Changing an antibody's interface with the bacterial Rho-binding antiterminator

The surface that this antibody Fv covered on the bacterial Rho-binding antiterminator comprised one face of a helix, the neighbouring strands and their loops. It mixed acidic side chains with hydrophobic patches, exposed backbone and an arginine.

Target sequence: MKPEADQAYIPISCSIHDELLAAVMAKEPCELDCLSESGTMTRICGRIVDVYSRVGAEYLQLEDGTTLRLDRLRKFNGKSVHPA

Starting antibody: VH: DVQLQESGPSLVKPSQTLSLTCSVTGDSITSDDWSWIRKFPGNRLEYMGYVSYRGYTYYNPSLKSRISITRDTSKNQYYLDLNSVTTEDTATYYCANRFGEYWGQGTLVTVSA VL: DIVLTQSPATLSVTPGNSVSLSCRASQSIAKSLHWYQQKSHESPRLLIKAADELESGIPSRFSGSGSGTDFTLSINSVETEDFGMYFCQQSKFQQHTFGGGTKLEIK

All structures and changes in binding described here were computed, and none was checked by measurement. Antibody residues carry the prefix H: for the heavy chain or L: for the light chain, and target residues carry none. Numbering is sequential along each chain. Each mutant was made from the best design so far, called the reference, and compared with it.

The first mutant changed R to L at position H:98 in CDR-H3. The arginine had formed a salt bridge with D50 and a hydrogen bond to the backbone of V51. The mutation left the antibody a weaker predicted binder. The leucine could not be placed reliably, but its side chain can make neither polar interaction, which probably explained the loss.

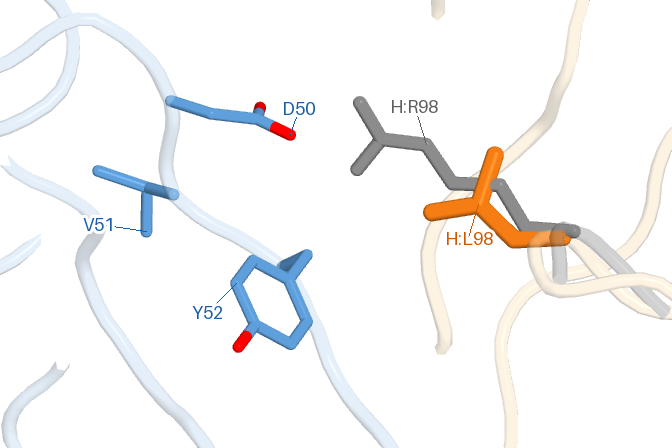
R to L at H:98, overlaid on the reference pose, with the old side chain gray, the new one orange and target D50, V51 and Y52 blue. Only one of the repeated predictions is pictured each time, with dashes for its possible hydrogen bonds; the description keeps to bonds found in a majority of the models.

In CDR-H2, Y to F at position H:56 altered a tyrosine that lay against H17 and L21 on the helix and hydrogen-bonded to D18. Predicted affinity was compromised, and the mutant's pose was uncertain. Phenylalanine lacks only the hydroxyl, suggesting that the bond to D18 mattered.

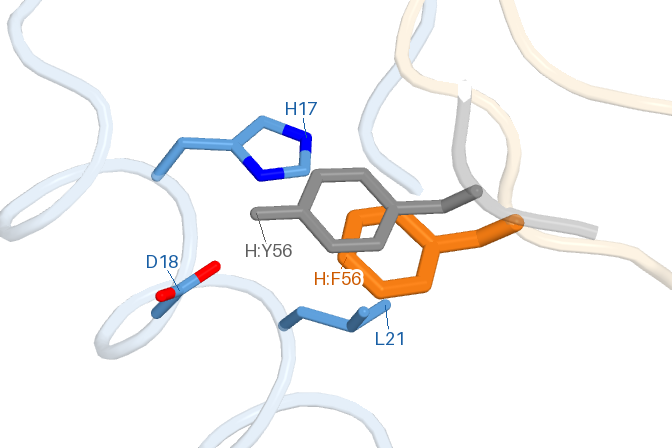
Y to F at H:56, beside target H17, D18 and L21.

R to T at position H:98 put a small polar residue in place of the arginine that bound D50 and the V51 backbone. The computed interface was worse than that of the reference. No dependable pose emerged, though threonine, being short and uncharged, presumably could not replace the salt bridge.

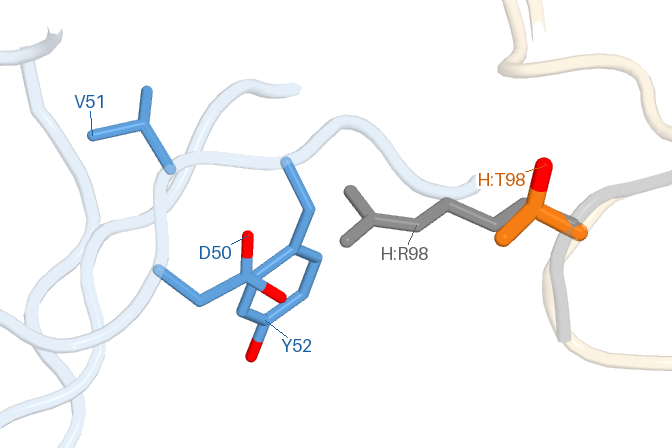
R to T at H:98, overlaid on the reference pose near target D50, V51 and Y52.

S to R at position H:31 changed a CDR-H1 residue that shared a backbone-to-backbone hydrogen bond with G56. Predicted affinity climbed, and this mutant became the reference. The arginine made backbone bonds with both V55 and G56 and rested against them. With no salt bridge involved, the benefit probably came from a closer fit to this loop.

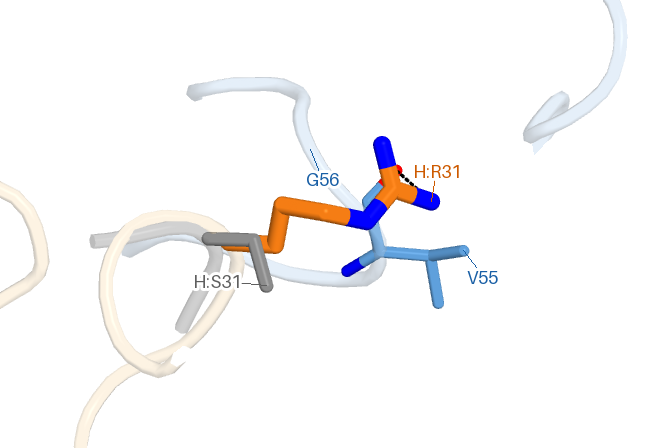
S to R at H:31, beside target V55 and G56.

Also in CDR-H1, D to Q at position H:33 lengthened and neutralized an aspartate that sat against S53, hydrogen-bonding to its side chain and backbone. The mutation hurt predicted binding badly. Its contacts could not be established, but glutamine may have lacked the charge and geometry those bonds needed.

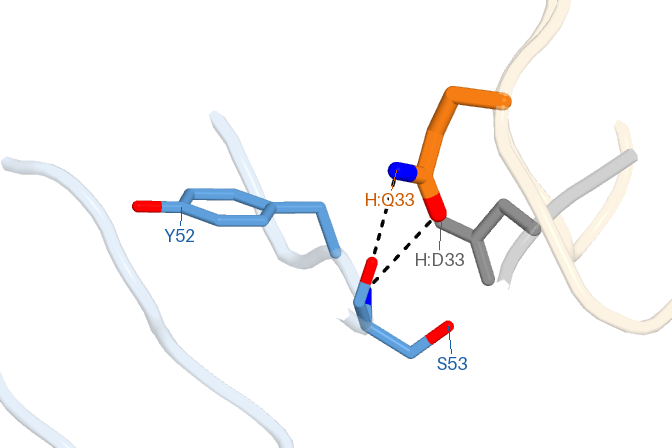
D to Q at H:33, beside target Y52 and S53.

D to N at position H:33 kept the size of the residue facing S53 while removing its charge. This mutant was expected to bind far less tightly than the reference. Again the pose was unresolved. Since both amides fared poorly, length alone was an unlikely explanation, and the carboxylate itself seemed important.

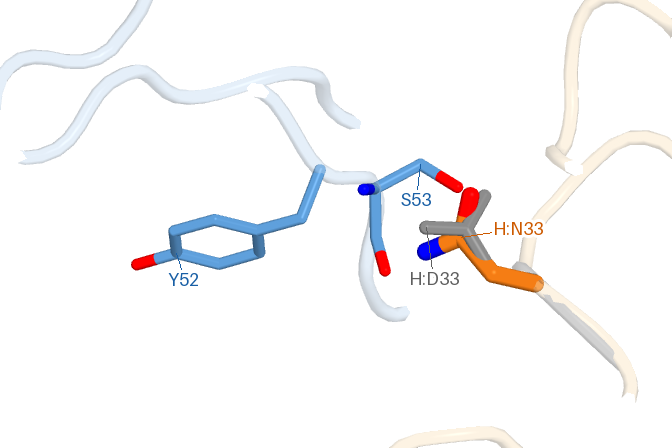
D to N at H:33, overlaid on the reference pose near target Y52 and S53.

The next mutant combined E to D at position H:101 in CDR-H3 with Q to R at position L:94 in CDR-L3. The glutamate had formed a salt bridge with target R54, while the glutamine only grazed V24 and M25. The pair made a stronger predicted binder, and both were carried forward. H:D101 kept the bridge, and L:R94 brushed L21, M25, V49 and D50. CDR-H1 also rearranged, with H:D32 gaining contacts to target R54 and V55 as H:D33 lost some to S53. A positive charge near D50 may have helped, but neither mutation could be credited separately.

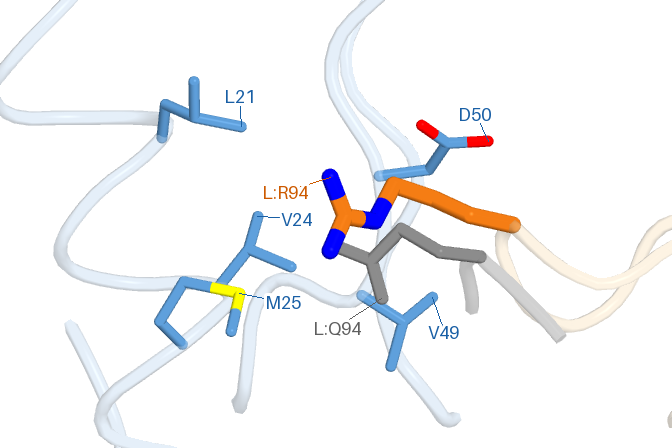
Q to R at L:94, among target L21, V24, M25, V49 and D50.

R to K at position H:98 offered D50 a different cation in place of its arginine partner. Predicted affinity was improved, and the lysine joined the reference. The salt bridge persisted and L:R94 settled against V24, although a few contacts elsewhere disappeared. Together with the leucine and threonine mutants, this suggested that the site needed positive charge and accommodated the slimmer lysine more easily.

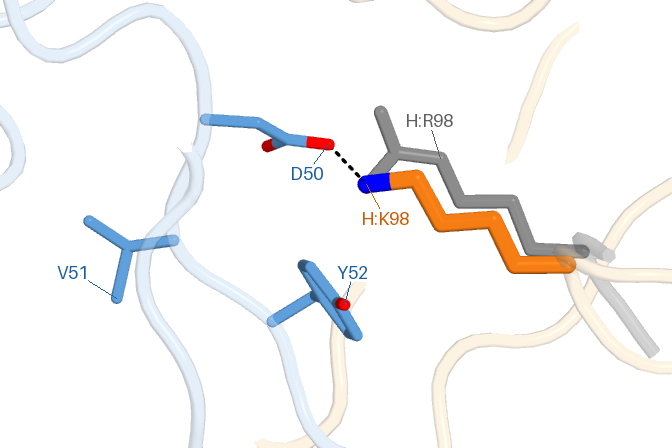
R to K at H:98, beside target D50, V51 and Y52.

Next door, F to P at position H:99 replaced a ring that leaned on target Y52 and R54. The modelled interface was poorer than that of the reference. Proline still touched target R54 but no longer reached Y52. Losing that aromatic packing probably outweighed the contacts gained in CDR-H1.

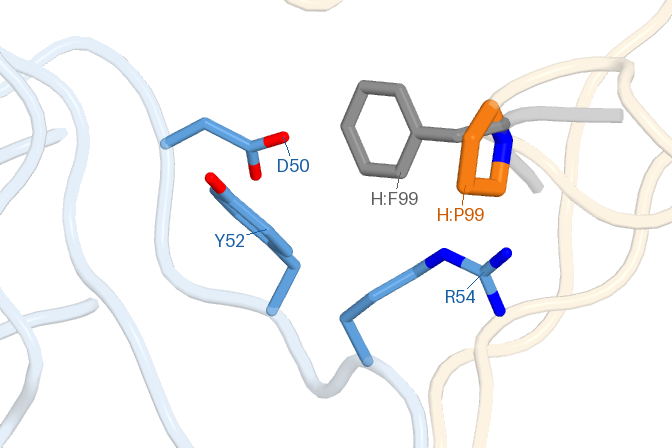
F to P at H:99, beside target D50, Y52 and R54.

R to L at position L:94 put a hydrophobic residue where arginine lay against V24 and D50. Predicted affinity slipped. Leucine retained only the D50 contact, and on the heavy chain the hydrogen bonds to I12 and D18 were lost. A nonpolar side chain was probably a poorer neighbour for the acidic D50.

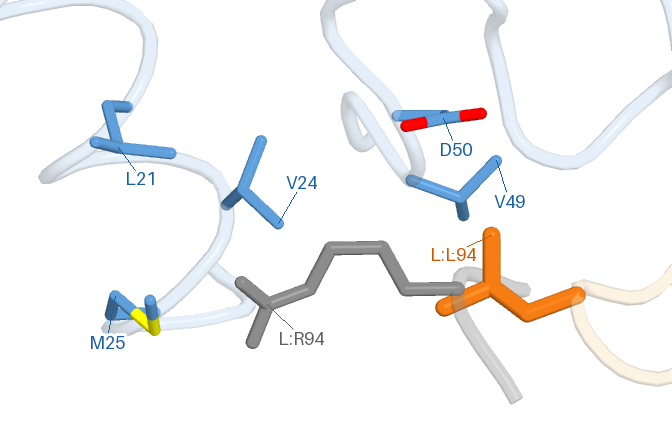
R to L at L:94, among target residues including V24 and D50.

R to G at position L:94 removed the side chain spanning V24 and D50 altogether. This hurt computed binding severely. Glycine scarcely reached D50, and the backbones of L:S91 and L:K92 lost their hydrogen bonds to Q61. Besides giving up charge and packing, glycine may have loosened CDR-L3, which would explain why it cost more than leucine.

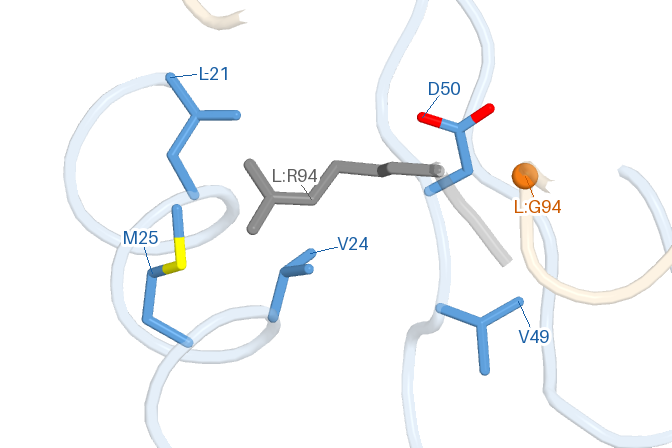
R to G at L:94, among target residues including V24 and D50.

Another mutant paired D to N at position H:33 with Y to R at position H:56. The aspartate had touched Y52 and bonded to the S53 backbone, while the tyrosine had engaged H17, D18 and L21. The mutant was predicted to bind far less tightly than the reference. The antibody shifted, with H:R56 lying against L21 and V24 and H:R31 leaving G56. H:N33 lost its backbone-to-backbone bond with S53. Either mutation could have contributed, since both helix and strand contacts were disturbed.

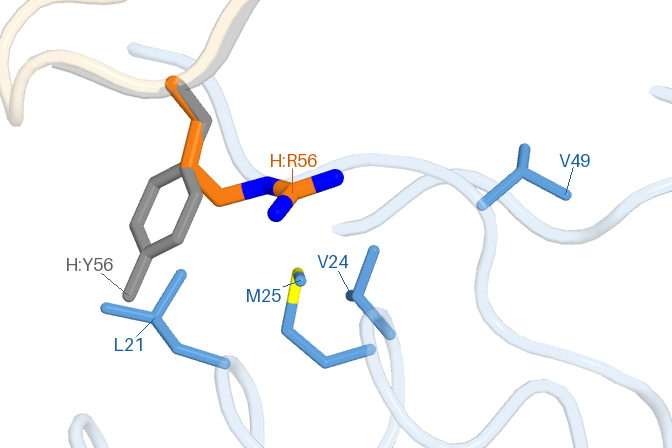
Y to R at H:56 near target L21, V24, M25 and V49, with the reference overlaid on the mutant's pose.

D to N at position H:33 was then made alone in the same reference, where the aspartate contacted Y52 and S53. It left a much weaker predicted binder, so this mutation sufficed for a large loss. Asparagine still touched Y52 and bonded to the S53 backbone through its side chain, but the backbone-to-backbone bonds from H:33 to S53 and from H:31 to G56 were gone. Aspartate seemed to keep CDR-H1 aligned with the target.

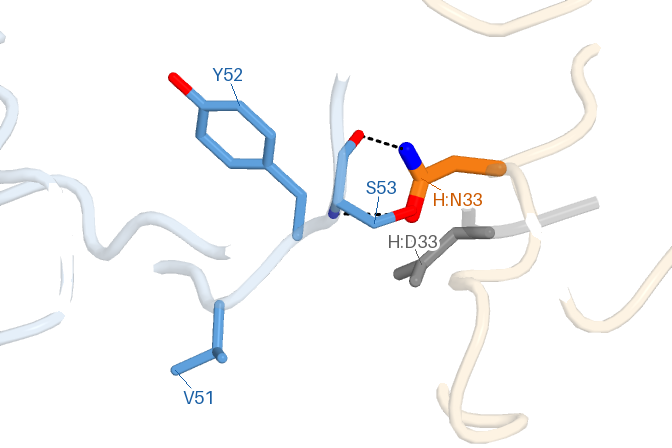
D to N at H:33, beside target V51, Y52 and S53.

Y to D at position H:56 substituted a short acid for the tyrosine contacting H17, D18 and L21. The expected affinity was reduced. Aspartate made only glancing contact with H17 and L21 and no bond to D18, whose negative charge may have repelled it. Alongside the phenylalanine mutant, this suggested that the helix favored both ring and hydroxyl.

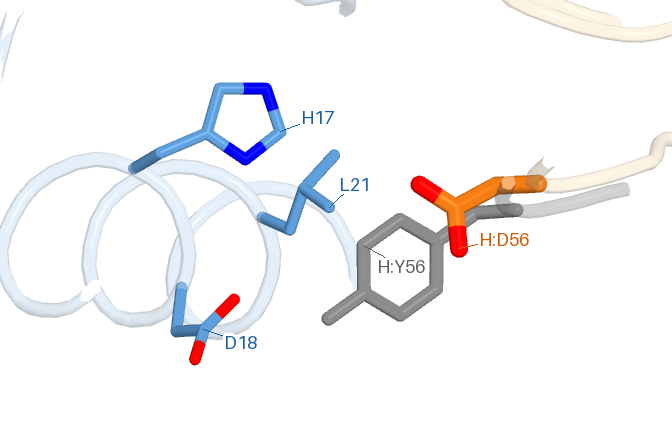
Y to D at H:56, beside target H17, D18 and L21.

R to G at position H:54 in CDR-H2 came together with F to L at position L:93 in CDR-L3. The arginine had bridged to E58, bonded to the I12 backbone and touched C14 and H17, while the phenylalanine had covered V49. The predicted interface was far worse than that of the reference. Neither new residue held a steady contact, and H:Y56 let go of H17 and D18. Losses at both sites plausibly contributed, in unknown shares.

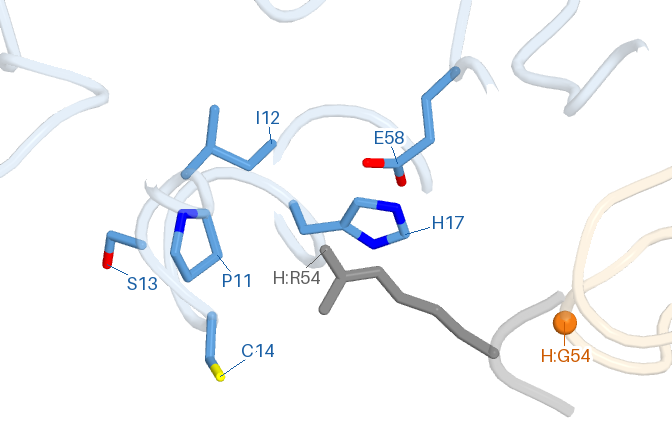
R to G at H:54, near target I12, C14, H17 and E58.

Y to I at position H:53 changed a CDR-H2 tyrosine that nestled among H17, Y52, S53 and E58 and hydrogen-bonded to E58. Predicted affinity was roughly preserved, and the reference stayed unchanged. Isoleucine touched only S53 and E58, without the hydrogen bond, but H:D33 regained packing and a side-chain bond with S53. These gains may have balanced the losses.

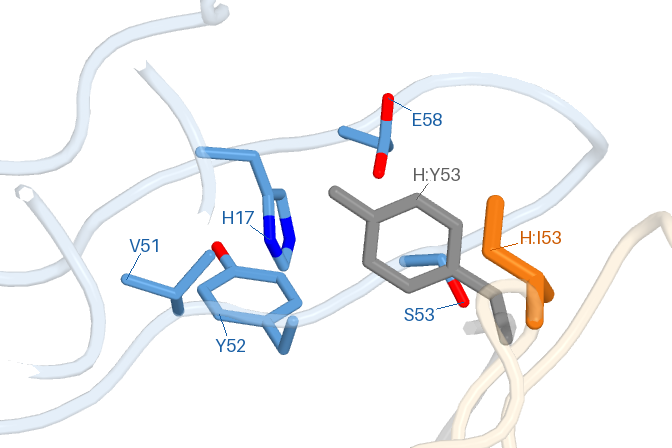
Y to I at H:53, near target H17, Y52, S53 and E58.

Y to N at position H:53 exchanged the same E58-bonded tyrosine for a small amide. It helped predicted binding and was carried forward. Asparagine touched S53 and kept the hydrogen bond to E58, while H:D32 and H:D33 gained bonds to S53. Like isoleucine, it may have made room for CDR-H1, but it did so without sacrificing the polar link to E58.

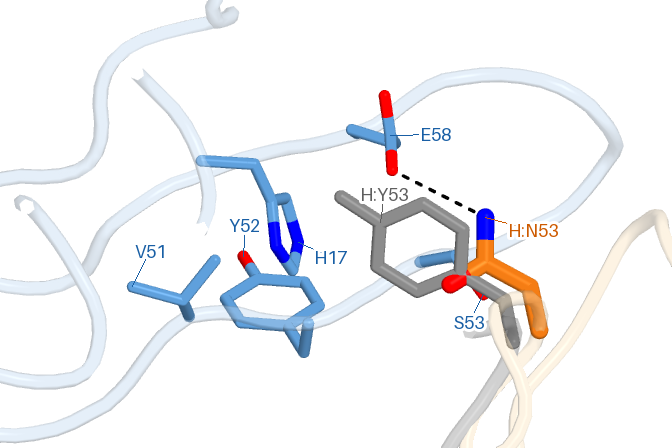
Y to N at H:53, near target H17, Y52, S53 and E58.

R to L at position H:54 was combined with S to Y at position L:91 in CDR-L3. The arginine had engaged I12, H17 and E58, whereas the serine only skimmed Q61. This mutant was expected to bind much less tightly than the reference. Leucine kept just the H17 contact, and tyrosine still hardly reached Q61. The lost salt bridge to E58 and bond to I12 were the likelier cause, although the mutations were not tested separately.

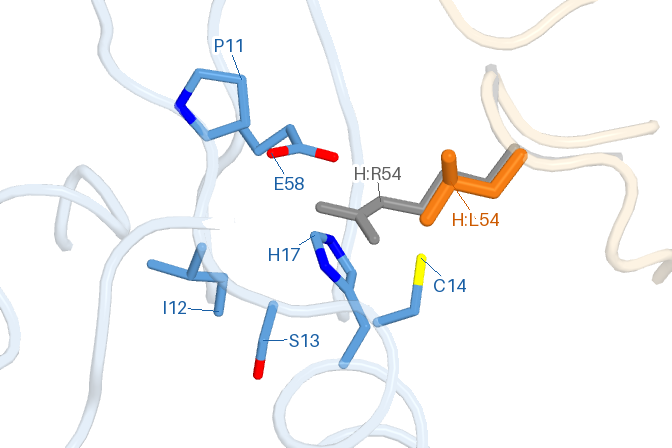
R to L at H:54, near target I12, H17 and E58.

The best design overall carried S to R at H:31, Y to N at H:53, R to K at H:98, E to D at H:101 and Q to R at L:94. Its predicted binding was far better than that of the starting antibody, and its interface was modelled with confidence.

Final antibody: VH: DVQLQESGPSLVKPSQTLSLTCSVTGDSITRDDWSWIRKFPGNRLEYMGYVSNRGYTYYNPSLKSRISITRDTSKNQYYLDLNSVTTEDTATYYCANKFGDYWGQGTLVTVSA VL: DIVLTQSPATLSVTPGNSVSLSCRASQSIAKSLHWYQQKSHESPRLLIKAADELESGIPSRFSGSGSGTDFTLSINSVETEDFGMYFCQQSKFRQHTFGGGTKLEIK

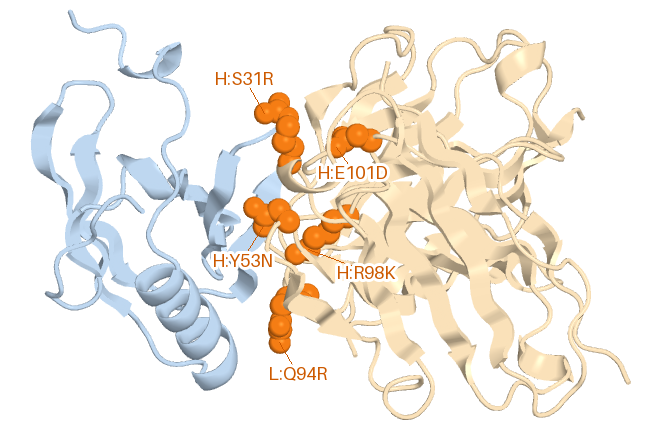
The final complex, with the target pale blue, the antibody pale orange and the mutated side chains as orange spheres.

Overall, the predictions favored a binder that followed the target's backbone from S53 to G56 and matched the surrounding charges. Along that backbone they preferred aspartate at H:33, arginine at H:31 and a small hydrogen-bonding residue at H:53 that could reach E58. Near D50 they favored positive side chains, lysine at H:98 and arginine at L:94. An acid at H:101 paired with target R54, and arginine at H:54 appeared important for E58, though it was changed only in double mutants. Aromatic residues supplied packing, with phenylalanine at H:99 on Y52 and tyrosine at H:56 on the helix, its hydroxyl reaching D18.

The predictions argued against amides at H:33, uncharged replacements near D50, and loss of the H:99 ring or the H:56 hydroxyl. They allowed smaller side chains where the key salt bridge or hydrogen bond survived.